A surface made mostly of loops, with hydrophobic side chains lying among charged ones, poses a mixed chemical problem: a binder has to cover the greasy groups while leaving charges and exposed backbone either paired or in water. The site considered here, on a HIT domain-containing protein, was of this kind, and the binder was a nanobody (VHH). All structures and effects described came from a structure prediction model, not from measurement, and real binding may differ.

Target sequence: MSPSDPQCLFCKIVEGKIPSRKVYEDEEILAFHDIHPWAPVHFLMIPKAHIPSMAQVEPQHAALLGRLMTLAPRLALQEGCNPYPAGGFRMVVNTGAEGGQEVPHLHVHVMGGPRPWLKG

Starting nanobody: QWQLVESGGGLVQAGGSLRLSCTASGFTVREQLMAWYRQTAGNEREWVAFIVGDAGPEYAKSVKGRFTISRDNAKNTVYLQMNSLKPEDTAVYYCATFDLYDLRNGEMHWGQGTPVTVSS

Structure prediction before any mutation:
């Protein structure tokens, strides 16, 4: 049984209690569009299990995170990012308050298209 | 204080149509995720349609092609046009939102509900 937090927005999205514009879903991973996109393509990839942040990742999460990392390029193309090398996408994981994390559930931003983030 | 007031429910024969309205106060519907949920007796509420930002609307599989969600920003109102109604659409319909500017707490704000009965 995967851990869940009833107060967590992303756990509610995983359970279907809050709707999302889904990009991908399987038994362990959910991907859905960011509500406040920074780029023409902007979606989040999350473990369905409640892992609060990158800081709480343990060795048993390695296979899950490896799957997430290898899935991301396929989803980026699916959602409209142009192929390497002329196109591309950025993956960002914000960790903790100083890392800009707003939701305490591990999530990876995948962003692409003409980029608005020239310096960072 | 955020408030949502639904109207437009009633009794309709199968194959008929109804239009639900949800007028919001205390916030601007354009700036939030606005959703319609429904609830049958003894079950949890389930979302059926939502709209957020400039993205196109999204629908649950059971209503796609029959229901249409829309916004009137000038009236601060969200609508649900329900066509080709079936007896299984019988439920109390709720308008709902959550604060996109406070994502650490995914609390939903609910209207009072408007009952819809579809007779066979």
């Amino acid at each position: 049984m995967s851990p869940s937090d009833p107060q967590c927005l992303f756990c509610k999205i995983v359970e279907g209690k809050i709707p999302s514009r889904k990009v991908y879903e399987d038994e362990e991973i959910l991907a859905f569009h960011d509500i406040h996109p920074w780029a023409p393509v902007h979606f989040l990839m999350i473990p369905k299990a409640h892992i609060p942040s990158m800081a709480q990742v343990e060795p048993q999460h390695a296979a899950l995170l490896g799957r997430l990392m290898t899935l991301a390029p396929r989803l980026a193309l699916q959602e409209g990012c142009n192929p390497y090398p002329a196109g591309g996408f950025r993956m960002v994981v914000n960790t903790g308050a100083e890392g800009g994390q707003e939701v305490p559930h591990l999530h990876v931003h995948v962003m692409g298209g003409p980029r608005p983030w020239l310096k960072g | 204080q955020w408030q949502l007031v639904e109207s437009g429910g009633g009794l309709v024969q199968a194959g008929g149509s109804l239009r639900l309205s949800c007028t919001a106060s205390g916030f601007t519907v354009r700036e939030q995720l606005m959703a319609w949920y429904r609830q049958t007796a003894g079950n949890e509420r389930e979302w059926v349609a939502f709209i957020v930002g400039d993205a196109g609307p999204e629908y649950a599989k059971s209503v796609k092609g029959r229901f249409t969600i829309s916004r009137d920003n000038a009236k601060n109102t969200v609508y649900l046009q329900m066509n080709s109604l079936k007896p299984e659409d019988t439920a109390v319909y709720y308008c709902a939102t959550f604060d996109l500017y406070d994502l650490r707490n995914g609390e939903m704000h609910w209207g009072q509900g408007t009952p819809v009965t579809v007779s066979s």

Residues were numbered sequentially along each chain, not by an antibody scheme. The nanobody met the target through its framework and two of its binding loops, CDR2 and CDR3. In the framework, Y37 formed a hydrogen bond to the backbone of target K17, and W47 lay against target P19. CDR2 covered target P19, S20, R21 and I35, while CDR3 reached target L9, K12, I18, I35, H36 and V103. Each mutant was made from, and compared with, the best design up to that point, called the reference.

## Mutant 1: F50->M

In CDR2, F50 rested its ring against target P19, S20 and R21. Replacing it with methionine was predicted to be harmful, and the starting design remained the reference. The mutant could not be placed reliably on the target, so its contacts were unknown. Methionine is hydrophobic but flexible, and it probably made a poor substitute for a flat ring lying against proline.

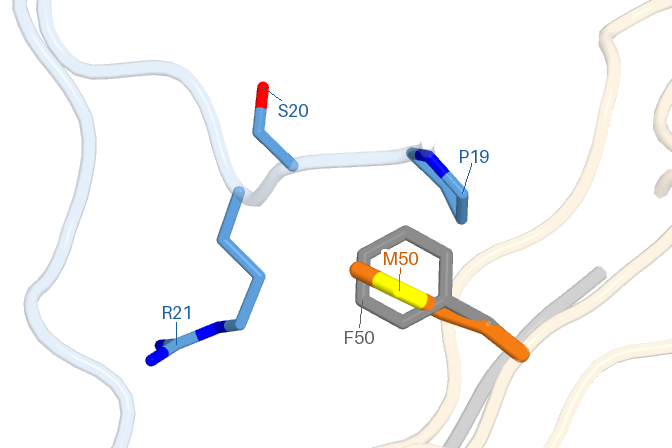
F50->M beside target P19, S20 and R21, with the old side chain in gray, the new one in orange and target residues in blue. The close-ups each come from a single predicted structure, whose polar contacts are dashed; the text follows the consensus of the predictions, so the two can differ.

## Mutant 2: V52->G

This CDR2 substitution removed the side chain of V52, which touched target I35. The prediction was that it would be harmful, and valine stayed. No trustworthy bound structure emerged. Glycine both removes a hydrophobic contact and loosens the backbone, and either effect could have been responsible.

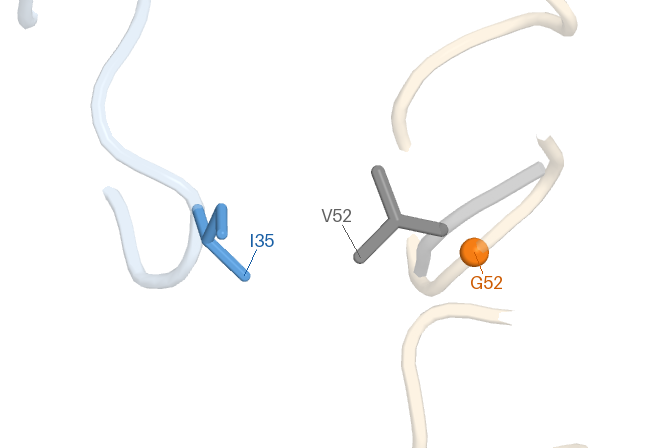
V52->G near target I35, with the mutant laid onto the pose of the reference.

## Mutant 3: A55->W

A55, a small CDR2 residue lying against target R21, was exchanged for tryptophan. This was predicted to be harmful and was not kept. The binding geometry was uncertain. Although tryptophan can stack on arginine, a plausible reading was that this position had too little room for so large a ring.

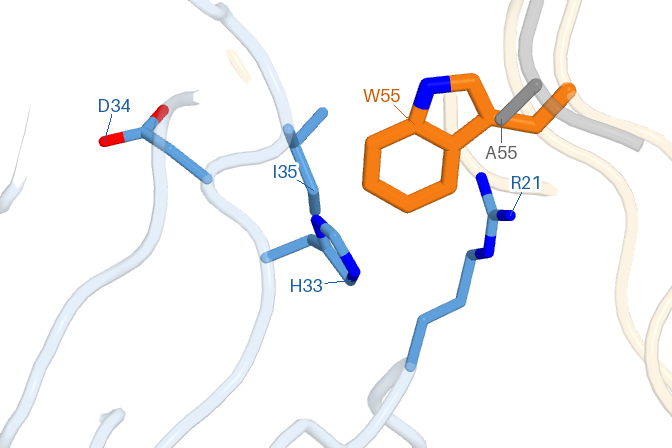
A55->W with target R21, H33, D34 and I35.

## Mutant 4: E58->D and E107->K

Two binder glutamates changed together. E58 in CDR2 lay along target R21 and formed a salt bridge with it, while E107 in CDR3 only grazed target K12. The pair came out as harmful in the prediction, leaving the reference unchanged. There was no dependable pose to inspect. The shorter aspartate might have reached R21 less well, and the new lysine might have been repelled by K12, but this mutant alone could not separate the two.

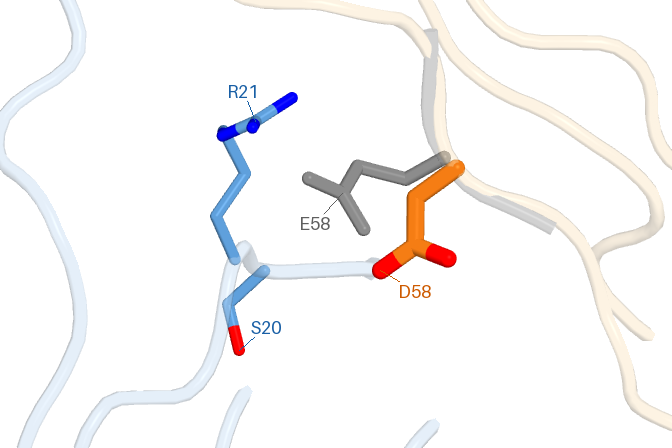
E58->D with target S20 and R21.

## Mutant 5: F50->Y

Tyrosine added a single hydroxyl to the binder ring that covered target P19, S20 and R21. The addition was predicted to be harmful, so phenylalanine was retained. Again the complex could not be modelled with confidence. Taken with the methionine mutant, the result suggested that neither hydrophobicity nor aromaticity was enough: the hydroxyl may have been crowded, or buried without a hydrogen-bonding partner.

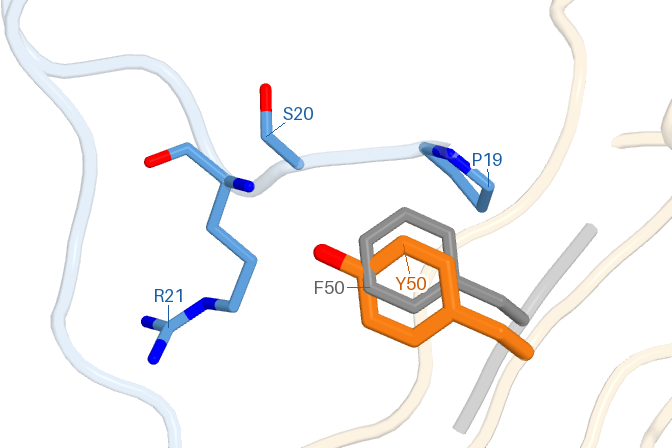
F50->Y with target P19, S20 and R21.

## Mutant 6: L100->I

In CDR3, L100 sat against target I35 and H36 and was replaced by its isomer, isoleucine. The substitution was predicted to be very helpful, and this mutant became the reference.

I100 kept both contacts and added a backbone hydrogen bond to target H36. Elsewhere, binder L33 came into contact with target P19. Isoleucine branches at the beta carbon, closer to the main chain than leucine does, and favors an extended backbone. It may therefore have held the loop in a shape suited to the hydrogen bond while preserving the hydrophobic fit.

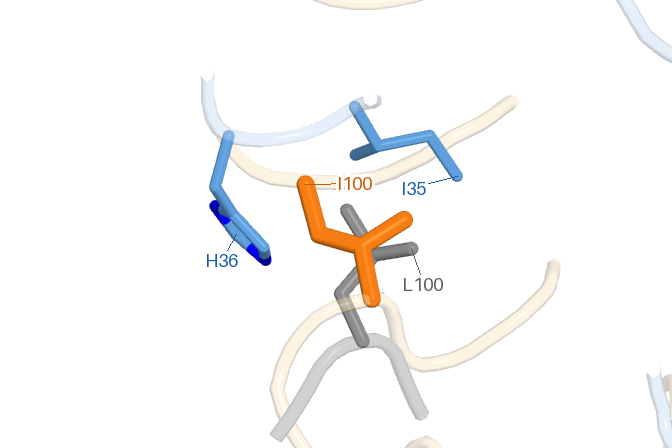
L100->I with target I35 and H36.

## Mutant 7: G56->P

G56 in CDR2 had no consistent contact with the target. Proline in its place was predicted to be harmless but brought no clear gain, and it was not carried forward. P56 just brushed target R21. Since the most flexible residue could be traded for the most constrained, the loop apparently did not depend on glycine here.

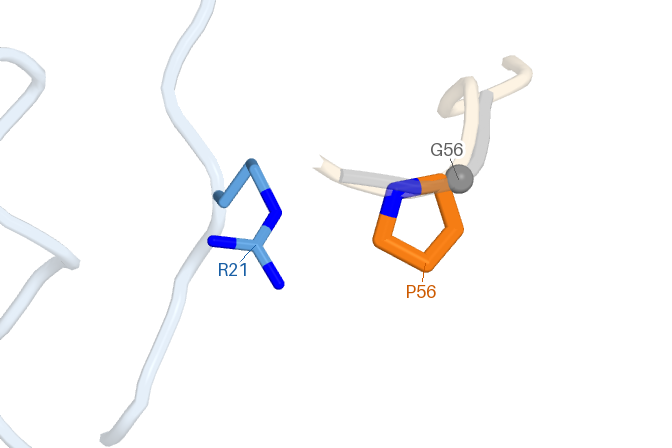
G56->P near target R21.

## Mutant 8: I100->Y

Tyrosine replaced binder I100, which touched target I35 and H36 and made the backbone hydrogen bond to H36. The predicted effect was very harmful, and isoleucine stayed.

Y100 lay against target L9 and I35 and had lost both interactions with H36. Other binder residues shifted too: E31 gained a backbone hydrogen bond to target H36, V52 reached target R21, and L103 left target L9 for target E102. The large ring seemed to have forced a rearrangement for which the new contacts did not compensate.

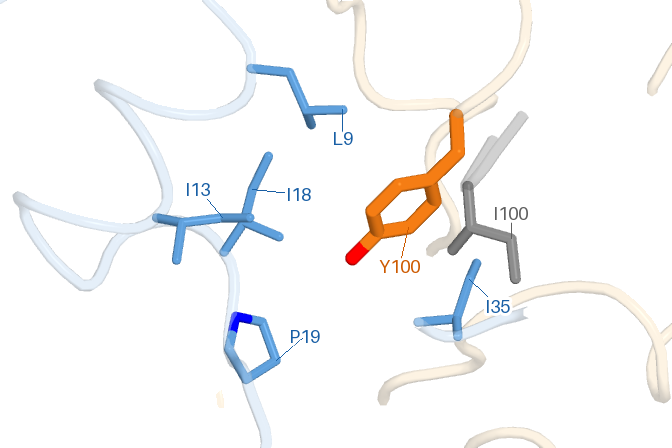
I100->Y with target L9, I13, I18, P19 and I35, the old binder being laid onto the new pose.

## Mutant 9: F98->L

F98 in CDR3 spanned two hydrophobic target residues, L9 and I18. Changing it to leucine was predicted to be helpful, giving a new reference that carried both I100 and L98.

L98 touched only I18, so the contacts did not by themselves explain the gain. Perhaps the smaller aliphatic side chain fitted against I18 with less strain on the surrounding loop. Touching more target residues did not necessarily mean fitting better.

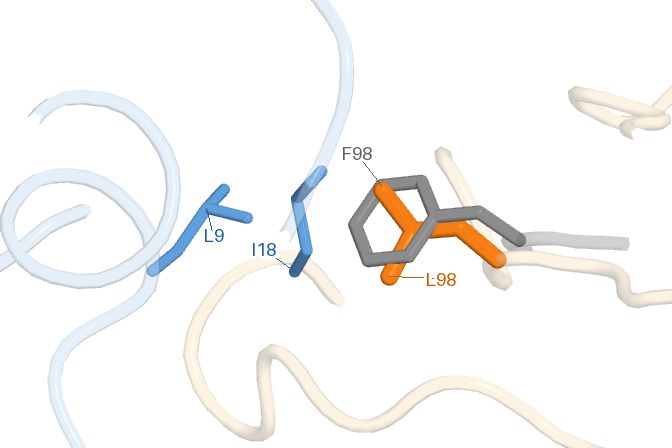
F98->L with target L9 and I18.

## Mutant 10: A55->G

Glycine took away the methyl group with which binder A55 met target R21. The loss was predicted to be harmless, with no real change either way, and the reference kept alanine. G55 made only glancing contact with R21, which implied that the methyl group had contributed little.

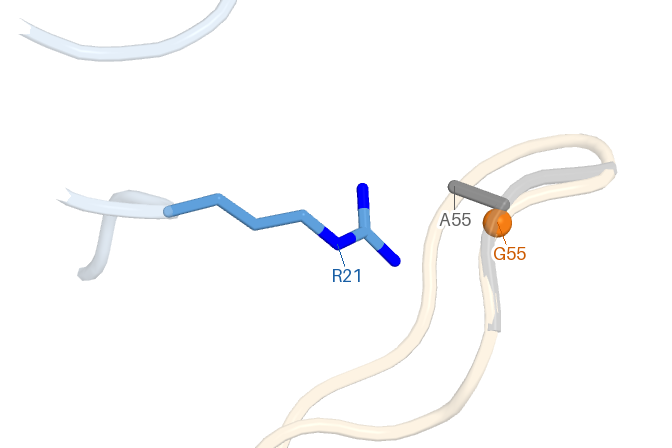
A55->G beside target R21.

## Mutant 11: I100->R

Here binder I100, with its contacts to target I35 and H36 and its backbone hydrogen bond, gave way to arginine. The model predicted a harmful effect, and the reference stood.

R100 scarcely reached H36, and the hydrogen bond was gone. The neighboring binder residue Y101 also lost H36, although binder L33 gained a contact with target I35. A long, charged side chain probably suited this patch poorly. Of the four residues examined at position 100, the compact hydrophobic one with a beta branch fared best.

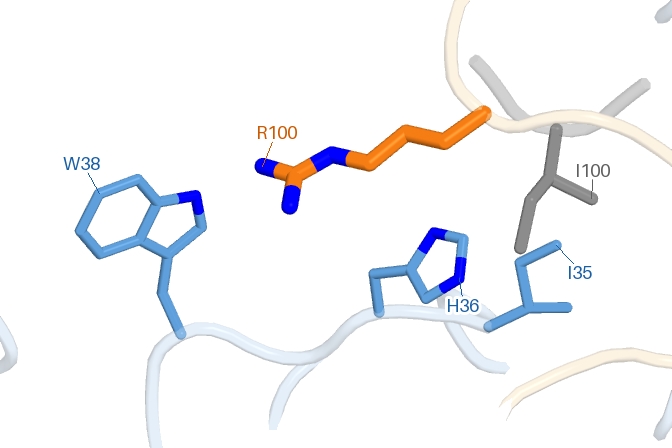
I100->R with target I35, H36 and W38.

## Mutant 12: A55->P

Binder A55, next to target R21, was changed to proline. In the prediction this was harmless and left the design about level with the reference, so it was not adopted. P55 still lay against R21. Glycine, alanine and proline were thus all tolerated, whereas tryptophan had not been in the starting design, a pattern consistent with a limit on size.

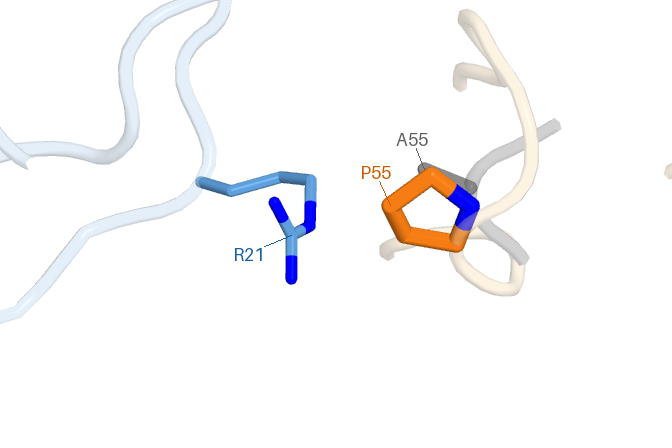
A55->P beside target R21.

## Mutant 13: E58->D

Binder E58, which lay along target R21 and paired with its charge, was shortened to aspartate, this time alone. The substitution was predicted to be harmless, though no improvement, and glutamate was retained.

D58 lost the salt bridge and hardly touched R21, so that ion pair seemed dispensable, as salt bridges exposed to water often are. This cast suspicion on E107->K in mutant 4. The inference was tentative, because that substitution had not been examined alone and the reference had since changed.

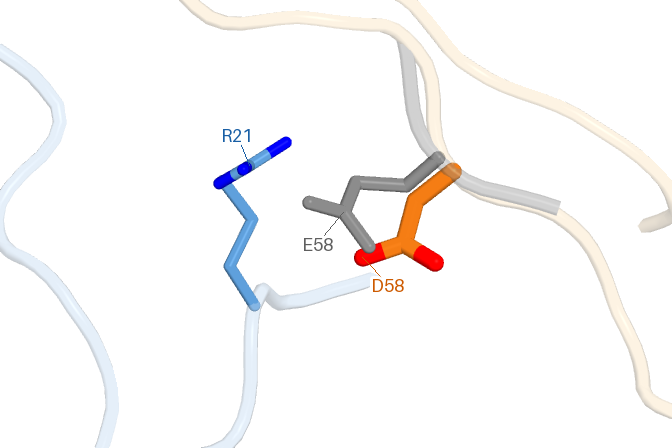
E58->D beside target R21.

## Mutant 14: D54->N and M108->L

D54 in CDR2 made no lasting contact with the target, while M108 in CDR3 leaned on target I18. Changing them to asparagine and leucine was predicted to be helpful, and both substitutions joined I100 and L98 in the reference.

N54 still had no steady partner, and L108 still met I18, so the contacts offered no clear explanation. Leucine is less flexible than methionine and may have presented a better-defined surface to I18, but removing the charge at position 54 could also have mattered. The credit belonged to the pair.

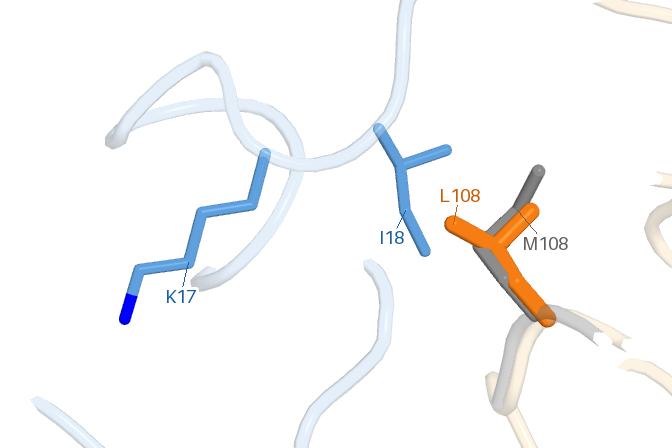
M108->L with target K17 and I18.

## Mutant 15: E58->P and Y101->R

Proline replaced binder E58, the salt-bridge partner of target R21, and arginine replaced binder Y101, which rested on target H36. Together they were predicted to be very harmful, and neither was kept.

P58 still touched R21 but could not pair with its charge, and R101 found no stable contact. Binder I100 lost its backbone hydrogen bond to H36, while binder L98 moved from target I18 to target L9. Because the salt bridge had seemed dispensable, disruption of CDR3 around H36 was a reasonable explanation. However, proline might also have distorted the backbone at position 58, so the blame could not be assigned to one substitution.

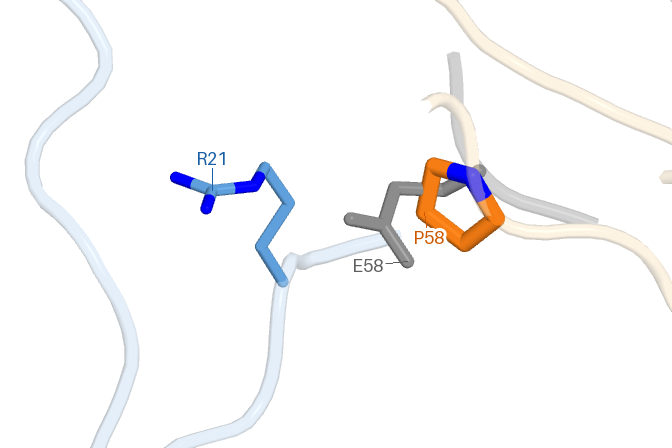
E58->P beside target R21.

## Mutant 16: F50->R and R104->N

Binder F50, the ring over target P19, S20 and R21, became arginine, while R104 in CDR3, in marginal contact with target E102, became asparagine. A very harmful effect was predicted, and the reference was unchanged.

No reliable pose was obtained. Arginine at position 50 would have removed the ring and put a positive charge near target R21, which fitted the poor showing of the other replacements there. A contribution from R104->N could not be excluded.

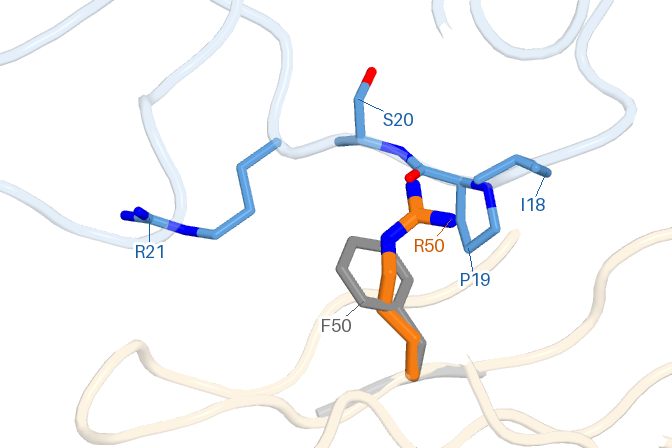
F50->R with target I18, P19, S20 and R21, the mutant being laid onto the pose of the reference.

## The design and the site

The best design of the series was mutant 14, which differed from the start by D54->N, F98->L, L100->I and M108->L. It was predicted to be far better than the starting nanobody, and its interface was modelled with confidence.

Final nanobody: QWQLVESGGGLVQAGGSLRLSCTASGFTVREQLMAWYRQTAGNEREWVAFIVGNAGPEYAKSVKGRFTISRDNAKNTVYLQMNSLKPEDTAVYYCATLDIYDLRNGELHWGQGTPVTVSS

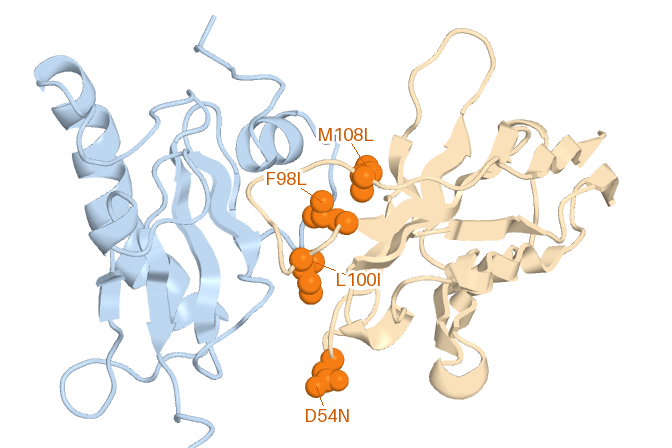
The whole final complex, with the target in pale blue, the binder in pale orange and the side chains that differ from the start as orange spheres.

In CDR3, the predictions favored aliphatic side chains of the appropriate shape. The clearest preference was for isoleucine at binder position 100, against target I35 and H36 and with a backbone hydrogen bond to H36, while binder Y101 lay on the same histidine. Leucines at 98 and 108 covered target I18, although the evidence for L108 came only in combination with N54. In CDR2, the predictions favored phenylalanine at 50, over target P19 to R21, and valine over glycine at 52, against target I35.

Several other contacts completed the final interface without being probed individually. Binder W47 lay on target P19 and binder L103 on target L9, and binder Y37 bonded to the backbone of target K17. Target K12 was held by a backbone hydrogen bond with binder G106 and a salt bridge with binder E107, which argued for keeping an acidic residue at 107. The edge facing target R21 was more forgiving, accepting small residues at binder position 55, proline at 56 and, as a single substitution, aspartate at 58.

The predictions argued against replacing binder F50, even with tyrosine, against stripping the side chain from 52 or putting tryptophan at 55, and against a large ring or a long, positively charged side chain at 100. They also disfavored every mutant in which the backbone hydrogen bond between position 100 and target H36 was seen to break.